Engineer: How does a nanobody grip a mostly helical surface where greasy and aromatic side chains lie among acids and lysines? It has to cover the nonpolar patch without leaving charged groups buried and unpaired.

The target is a Panacea domain-containing protein from Sneathia: MEYDVLKIAKWLIKYNNFKNETEGEDLITNLKLQKLLYYAQSMSLGFNNKKIFSDRFEPWQHGPVLRKVYDEYKCYGSNGIEYTGENIKLDDETEEILKTTYEYFGKHSAWGLRNLTHSEKPWINAYRLSNLPENIAKEIYIDENEMKEQFIDKYI

The starting nanobody, numbered sequentially like the target, is: QVQLVESGGGLVQAGGSLRLSCAASGYGLRFYTIGWFRQAPGKEREGVAAMNLVDGKTLYADSVKGRFTISRDKGKNTVYLQMDSLKPEDTATYYCAASYFKGFDPELAQWGQGTQVTVSS

In silico complex, binder last:
Amino acid sequence: MEYDVLKIAKWLIKYNNFKNETEGEDLITNLKLQKLLYYAQSMSLGFNNKKIFSDRFEPWQHGPVLRKVYDEYKCYGSNGIEYTGENIKLDDETEEILKTTYEYFGKHSAWGLRNLTHSEKPWINAYRLSNLPENIAKEIYIDENEMKEQFIDKYI
Amino acid sequence: QVQLVESGGGLVQAGGSLRLSCAASGYGLRFYTIGWFRQAPGKEREGVAAMNLVDGKTLYADSVKGRFTISRDKGKNTVYLQMDSLKPEDTATYYCAASYFKGFDPELAQWGQGTQVTVSS
């Protein structure tokens, strides 16, 4: 059930690139990709009580980030990301989550999603914790139970 | 995205009944709230009833409580609006709409094309 998060990222990029070709949507940026991954995991926790991937989100200044995914795509800077590889097969449950996340949350700009996360408990609590003097050298992750609870409270 | 097709409208005498159907197609339907809205000539579109497909909770406009019932078909992607004790003021075009998750945001909803209901006195 849990996937390599880079496989999930590539799936979202490929889905976006299809929409870019067929419907003229802007190409997905690294910032937007991080936020869509965040909401996809939150949705999976909320609806299915399952994680799509084991990687944990860090509370960066501009919202939740998966470092592994950030490092993979940082070469694009703020530019759109393209995927030209092979089709990516996922189980039906995971594809449902990803398509729904893309369609619902993807209507926002990257900055809009960033602002949305800034108004929600999981990022707020983790960001505050990461900025405490005693925690400056520590790796702080966004709490997955808070992600689940936030999603249920707002959307389920 | 889902696609919605309404059916079941028609002409009925006051006090009568009609059942509207909203056939939904697409994936991820379990994540939606489905609602019925109506618009009479010269009036603004108003919400009538809604069902959250995640938990089955329903909401009704005060003007239709006790007379209208929203339901869904087991195993099918169809939502119904049973309209009983119809009044002339129920005359309107009825629209089915779907929005992701709980609550209903008309700006983000997918809309059907509508079905006419006419209640004669």
């Amino acid at each position: 059930m849990e996937y390599d998060v880079l496989k999930i990222a590539k799936w979202l990029i490929k889905y976006n690139n299809f929409k870019n070709e067929t419907e003229g949507e802007d190409l997905i940026t690294n910032l937007k990709l991080q936020k869509l991954l965040y909401y996809a995991q939150s949705m999976s926790l909320g609806f299915n009580n399952k994680k799509i991937f084991s990687d944990r989100f860090e509370p960066w200044q501009h919202g939740p980030v998966l470092r592994k995914v950030y490092d993979e795509y940082k070469c694009y800077g703020s530019n759109g990301i393209e995927y030209t590889g092979e089709n990516i097969k996922l189980d039906d449950e995971t594809e449902e989550i990803l398509k729904t996340t893309y369609e619902y949350f993807g209507k926002h700009s990257a900055w809009g999603l960033r602002n949305l996360t800034h108004s929600e408990k999981p990022w707020i609590n983790a960001y505050r914790l990461s900025n405490l003097p005693e925690n400056i050298a520590k790796e702080i992750y966004i709490d997955e139970n808070e992600m689940k609870e936030q999603f249920i409270d707002k959307y389920i | 995205q889902v696609q919605l097709v309404e059916s079941g409208g028609g002409l009925v005498q006051a006090g009568g009944s009609l059942r509207l159907s909203c056939a939904a197609s697409g994936y991820g339907l379990r994540f939606y709230t489905i609602g019925w809205f109506r618009q009479a000539p010269g009036k603004e579109r108003e919400g009538v009833a809604a069902m959250n497909l995640v938990d089955g909770k329903t909401l009704y406009a005060d003007s239709v409580k006790g007379r209208f019932t929203i339901s869904r078909d087991k195993g099918k992607n169809t939502v119904y609006l049973q309209m009983d004790s119809l009044k002339p003021e129920d005359t309107a075009t009825y629209y089915c709409a779907a929005s992701y998750f709980k609550g209903f945001d008309p700006e983000l909803a997918q809309w059907g094309q509508g079905t006419q209901v006419t209640v004669s006195s």

Analyst: Every structure and binding effect here is a computed prediction, not an experimental finding.

Engineer: The first round is V54F+P106S. Binder V54, in CDR2, rests against target F47, while P106, in CDR3, has no steady contact. What happens?

Analyst: The modelled interface improves, making this the running best. F54 touches target F47 and also I156, while S106 makes no steady contact. The larger ring plausibly covers more nonpolar surface, though neither mutation is tested alone.

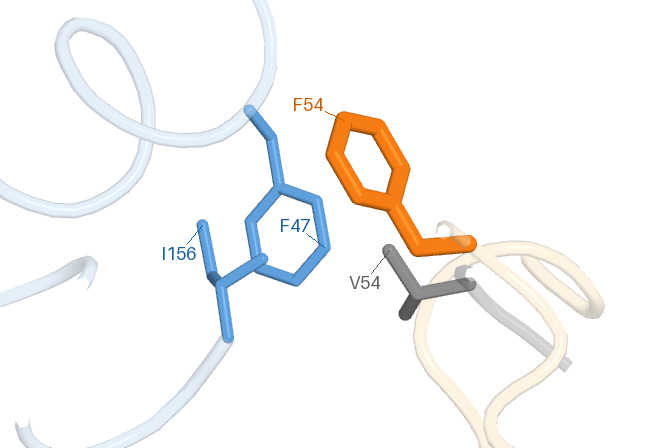
V54F beside target F47 and I156, with the old side chain gray, the new one orange and target residues blue. These views use one predicted model apiece and draw its polar contacts as dashes; the text counts only contacts that most of the models share.

Engineer: What about R30L+F101M? Binder R30 hydrogen-bonds to target N48, and binder F101 sits among target M43, F47, T100, Y104, F105, F151 and Y155.

Analyst: Predicted affinity falls sharply, and no reliable pose emerges. Leucine cannot make that hydrogen bond, and flexible methionine may fill the aromatic pocket poorly. Either could be responsible.

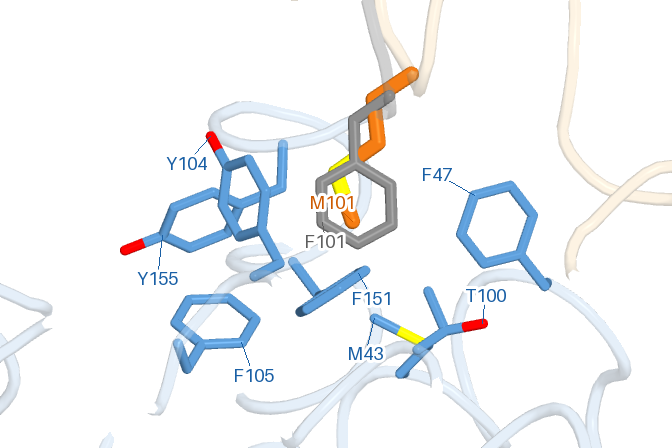
F101M among target M43, F47, T100, Y104, F105, F151 and Y155.

Engineer: R30N+F54V changes the partner of target N48 and the ring touching target F47 and I156. How does it fare?

Analyst: It is a far poorer predicted binder, with no dependable placement. The starting design accommodates V54, so suspicion falls on asparagine being too short at 30, although that is not isolated.

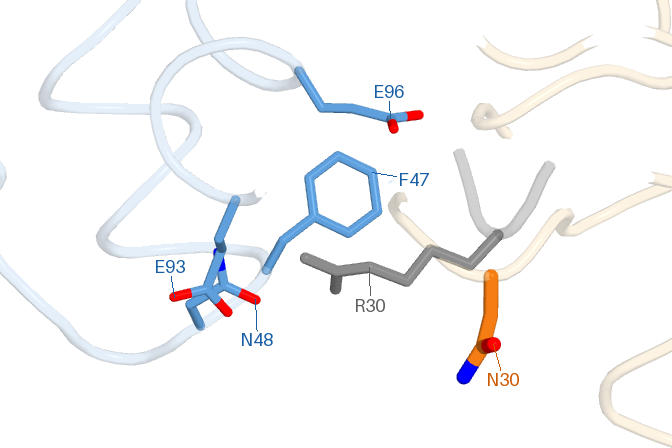
R30N near target F47, N48, E93 and E96.

Engineer: And F31V+Y100H? Binder F31, in CDR1, contacts target M43, F47, E96, I97 and T100. Binder Y100 lies against target T100, E103 and Y104, hydrogen-bonding to E103.

Analyst: The pair is predicted to impair binding severely. The pose is uncertain, but shrinking both aromatic side chains probably leaves the helical surface poorly covered.

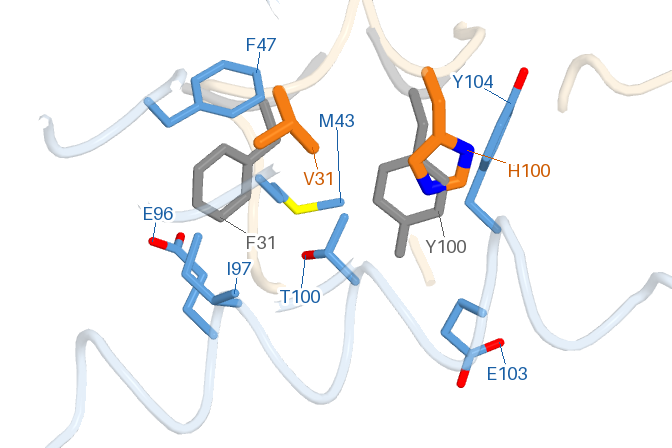
F31V+Y100H with target M43, F47, E96, I97, T100, E103 and Y104.

Engineer: F101T+D105T replaces the pocket ring and a binder aspartate with no steady contact. What follows?

Analyst: This variant is predicted to bind much more weakly and cannot be placed reliably. Threonine is probably too small and polar for the pocket, though D105T may also contribute.

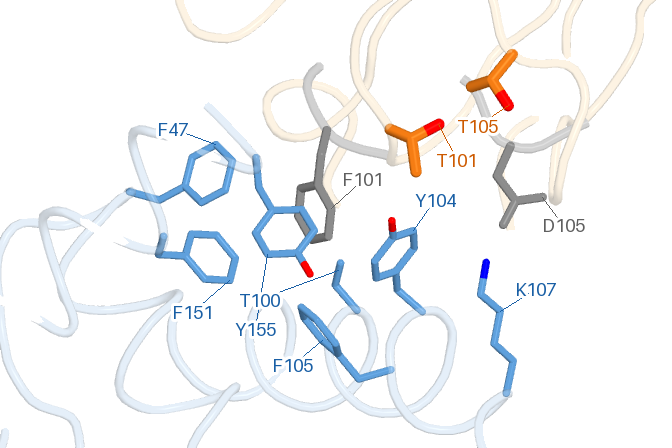
F101T+D105T laid onto the earlier pose, near target F47, Y104, F105, K107 and Y155.

Engineer: What does Y100F+L108V do? Binder Y100 has that hydrogen bond to target E103, and binder L108 touches target Y104 and K107.

Analyst: Predicted affinity rises, and both mutations join the running best. F100 still lies against target T100, E103 and Y104, but V108 has no steady contact, and E103 loses its hydrogen bonds from binder positions 100 and 27. These losses do not explain the gain, but they suggest the hydroxyl at 100 is dispensable.

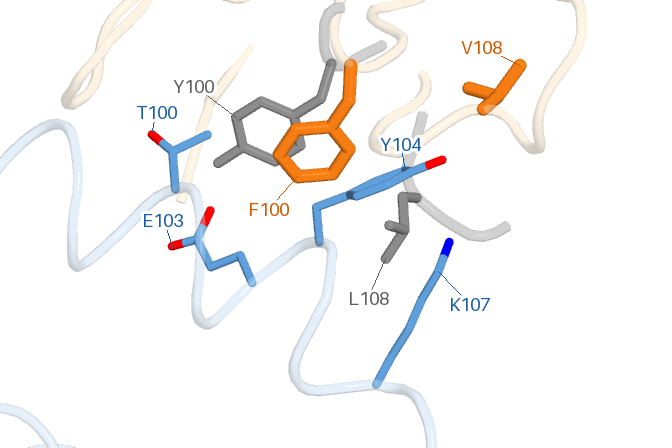
Y100F+L108V beside target T100, E103, Y104 and K107.

Engineer: How about R30Y+F100L? In the running best, R30 bonds to target N48 and forms a salt bridge with E96, while F100 covers target T100, E103 and Y104.

Analyst: The modelled interface deteriorates greatly. Y30 keeps the N48 bond, touches target F47 and bonds to its backbone, but lacks the salt bridge. L100 no longer reaches target E103. Losing the charge, the flat ring at 100, or both may outweigh the added contacts.

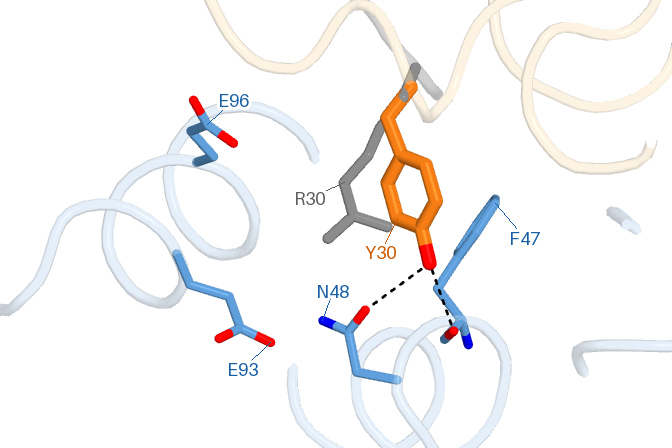
R30Y near target F47, N48, E93 and E96.

Engineer: In G28E+E107Y, binder G28 only grazes target E96, and binder E107 just brushes target K107. What is the result?

Analyst: It is a poorer predicted binder. E28 now lies against target E96, and Y107 against target Y104 and K107. Binder R30 moves its salt bridge from target E96 to E93. Placing an acid beside an acid may cost more than the new packing returns.

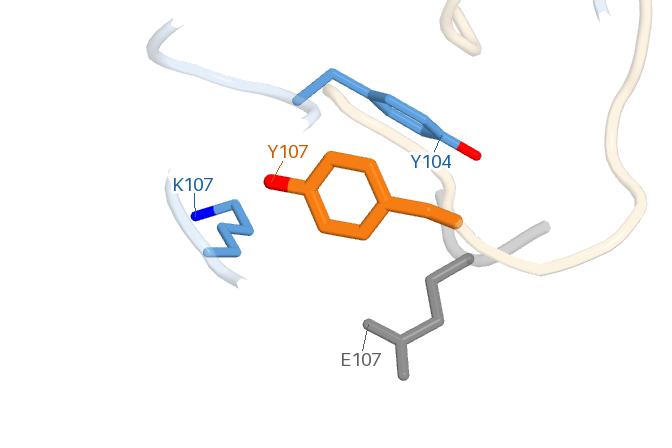
E107Y beside target Y104 and K107.

Engineer: G28Y+F101Y alters that same glycine by target E96, along with the pocket ring. What comes of it?

Analyst: Predicted affinity falls steeply, leaving no trustworthy pose. The pocket may not accept a buried hydroxyl, or tyrosine may crowd position 28.

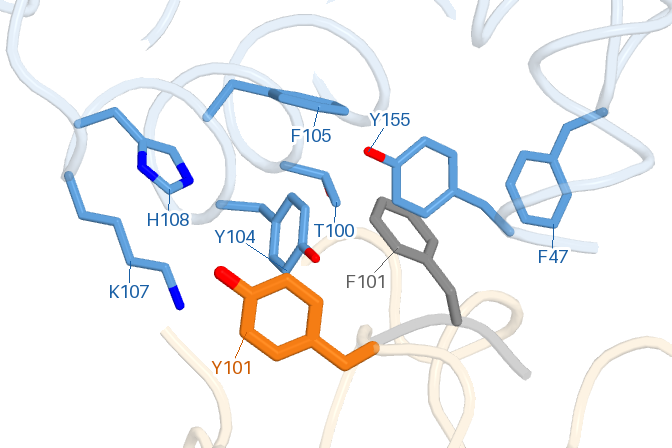
F101Y laid onto the earlier pose, near target F47, T100, Y104, F105, K107, H108 and Y155.

Engineer: And Y32N+F101S? Binder Y32 has no steady target contact, whereas F101 fills the pocket.

Analyst: The mutations are predicted to impair binding heavily, and the pose is unresolved. Serine would probably leave the pocket largely empty, while Y32N might disturb CDR1.

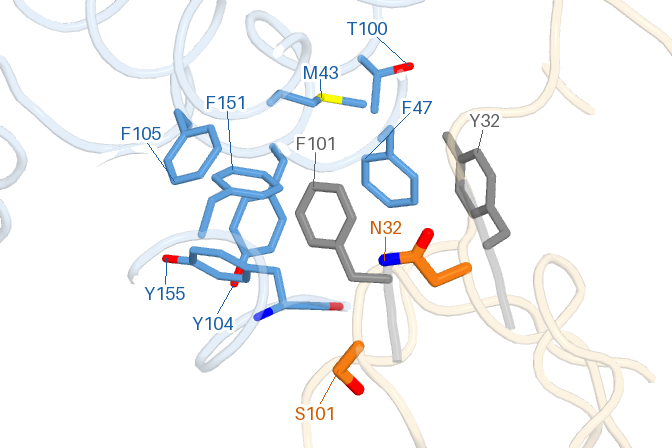
Y32N+F101S laid onto the earlier pose, with target M43, F47, Y104, F105, F151 and Y155.

Engineer: R30H+F31T changes the arginine that engages target N48 and E96, and the ring over target M43, F47 and I97. How does that go?

Analyst: The result is a much poorer predicted binder without a credible pose. Histidine is shorter than arginine and mostly neutral, and threonine offers little nonpolar surface, so CDR1 may lose both kinds of grip.

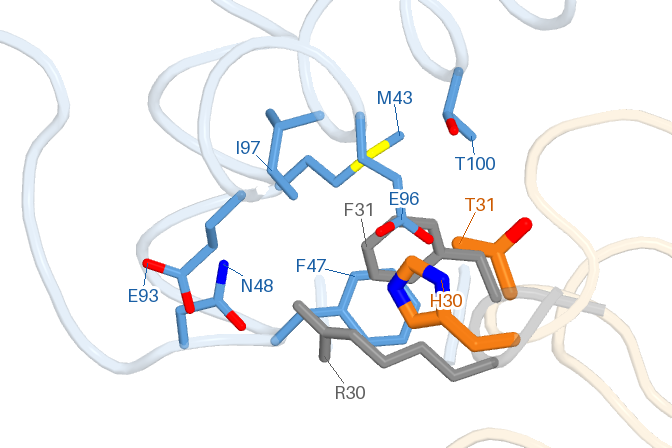
R30H+F31T with target M43, F47, N48, E93, E96, I97 and T100.

Engineer: What of Y27G+F101L? Binder Y27 leans on target E96 and K99, and F101 occupies the pocket.

Analyst: The modelled interface deteriorates markedly. G27 has no steady contact. L101 retains target F47, Y104 and Y155 but misses M43, T100, F105 and F151. Being hydrophobic seems insufficient here, although losing Y27 could matter too.

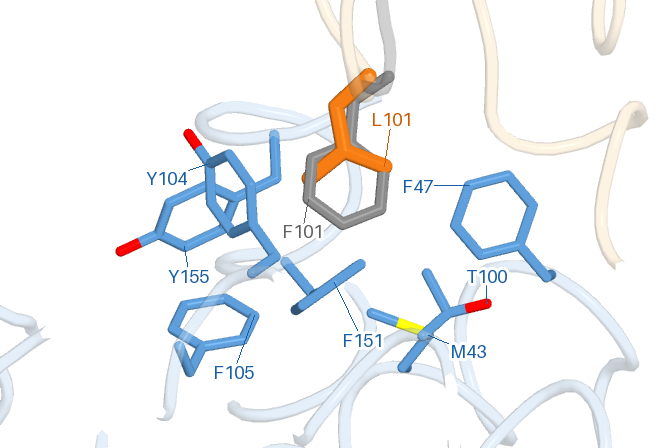
F101L among target M43, F47, T100, Y104, F105, F151 and Y155.

Engineer: T33S+V108L changes binder residues that have no steady target contact. Does it matter?

Analyst: The variant is predicted to bind more weakly. L108 regains target Y104 and K107, binder N52 bonds to the backbone of target I156, and S33 still has no steady contact. The contacts do not account for the decline.

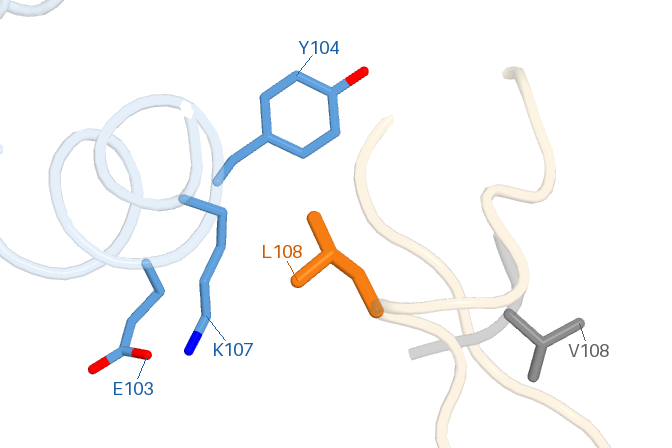
V108L near target E103, Y104 and K107, with the old binder laid onto the new pose.

Engineer: And F101M+S106M, involving the pocket ring and a binder serine that skims target Y104?

Analyst: Predicted affinity falls a long way. M101 touches only target K154 and Y155, and M106 has no steady contact. Binder F100 leaves target E103 for M43 and F105. Binder N52 gains a bond to target I156, but binder K102 loses its packing and backbone pairing with target Y155. CDR3 appears to rearrange, perhaps because methionine cannot anchor it.

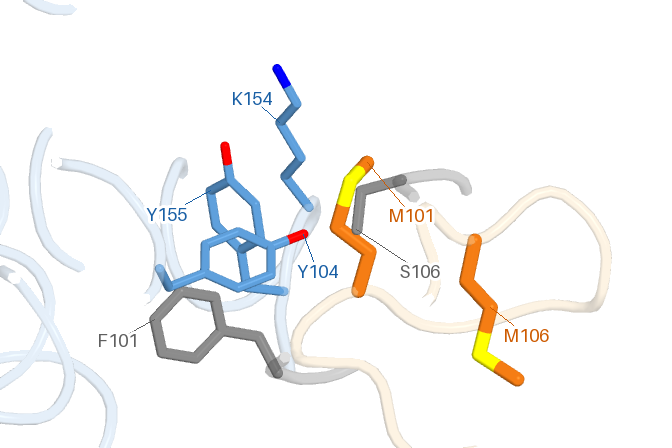
F101M+S106M near target Y104, K154 and Y155, with the old binder laid onto the new pose.

Engineer: What happens with R30K+D55N? Binder R30 engages target N48 and E96, and binder D55 scarcely reaches target I156.

Analyst: This design is predicted to bind more tightly and becomes the running best. K30 keeps the N48 bond without the salt bridge. Binder N55 and N52 both hydrogen-bond to the backbone of target I156, the binder's G28 backbone bonds to target E96, and binder E107 meets target Y104. Since I156 ends the target chain shown, a neutral hydrogen-bond donor may suit it better than an acid, though the mutations' effects cannot be separated.

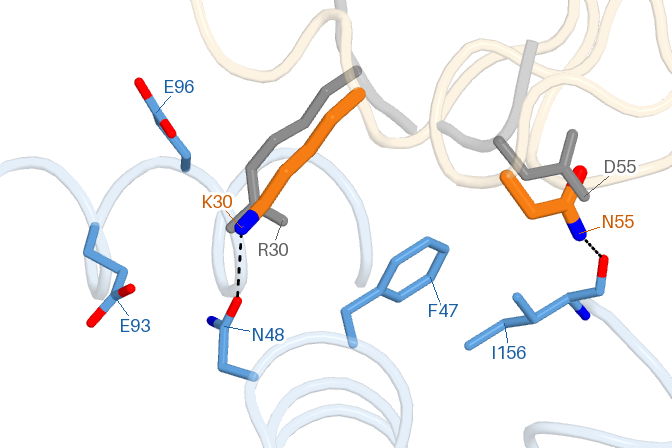
R30K+D55N with target F47, N48, E93, E96 and I156.

Engineer: Which design is best overall?

Analyst: The one carrying R30K+V54F+D55N+Y100F+P106S+L108V. It is a far better predicted binder than the start, and its interface is modelled with confidence.

Its sequence is: QVQLVESGGGLVQAGGSLRLSCAASGYGLKFYTIGWFRQAPGKEREGVAAMNLFNGKTLYADSVKGRFTISRDKGKNTVYLQMDSLKPEDTATYYCAASFFKGFDSEVAQWGQGTQVTVSS

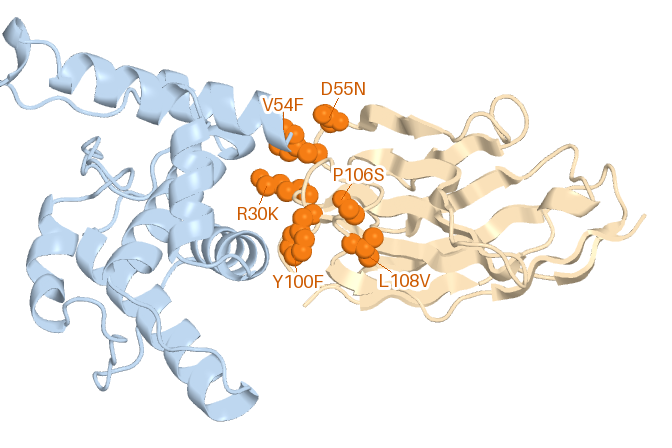
The final complex, with the target pale blue, the binder pale orange and side chains that differ from the start as orange spheres.

Engineer: So what does this target want from a binder?

Analyst: The predictions favor an aromatic core: binder F101 in the pocket, F31 over target M43, F47 and I97, F100 against target T100 and Y104, and F54 spanning target F47 and I156.

Around it, they favor a long, positive hydrogen-bond donor at binder position 30 for target N48, and neutral amides at 52 and 55 for the backbone of target I156. The best model also keeps a small G28 by target E96, K102 bonded to the backbone of target D153 and Y155, and E107 in a salt bridge with target K107.

They argue against replacing binder F101, shrinking F31, enlarging G28, or assuming that added contacts help. Because every mutation comes with a partner, each preference at a single position remains an inference.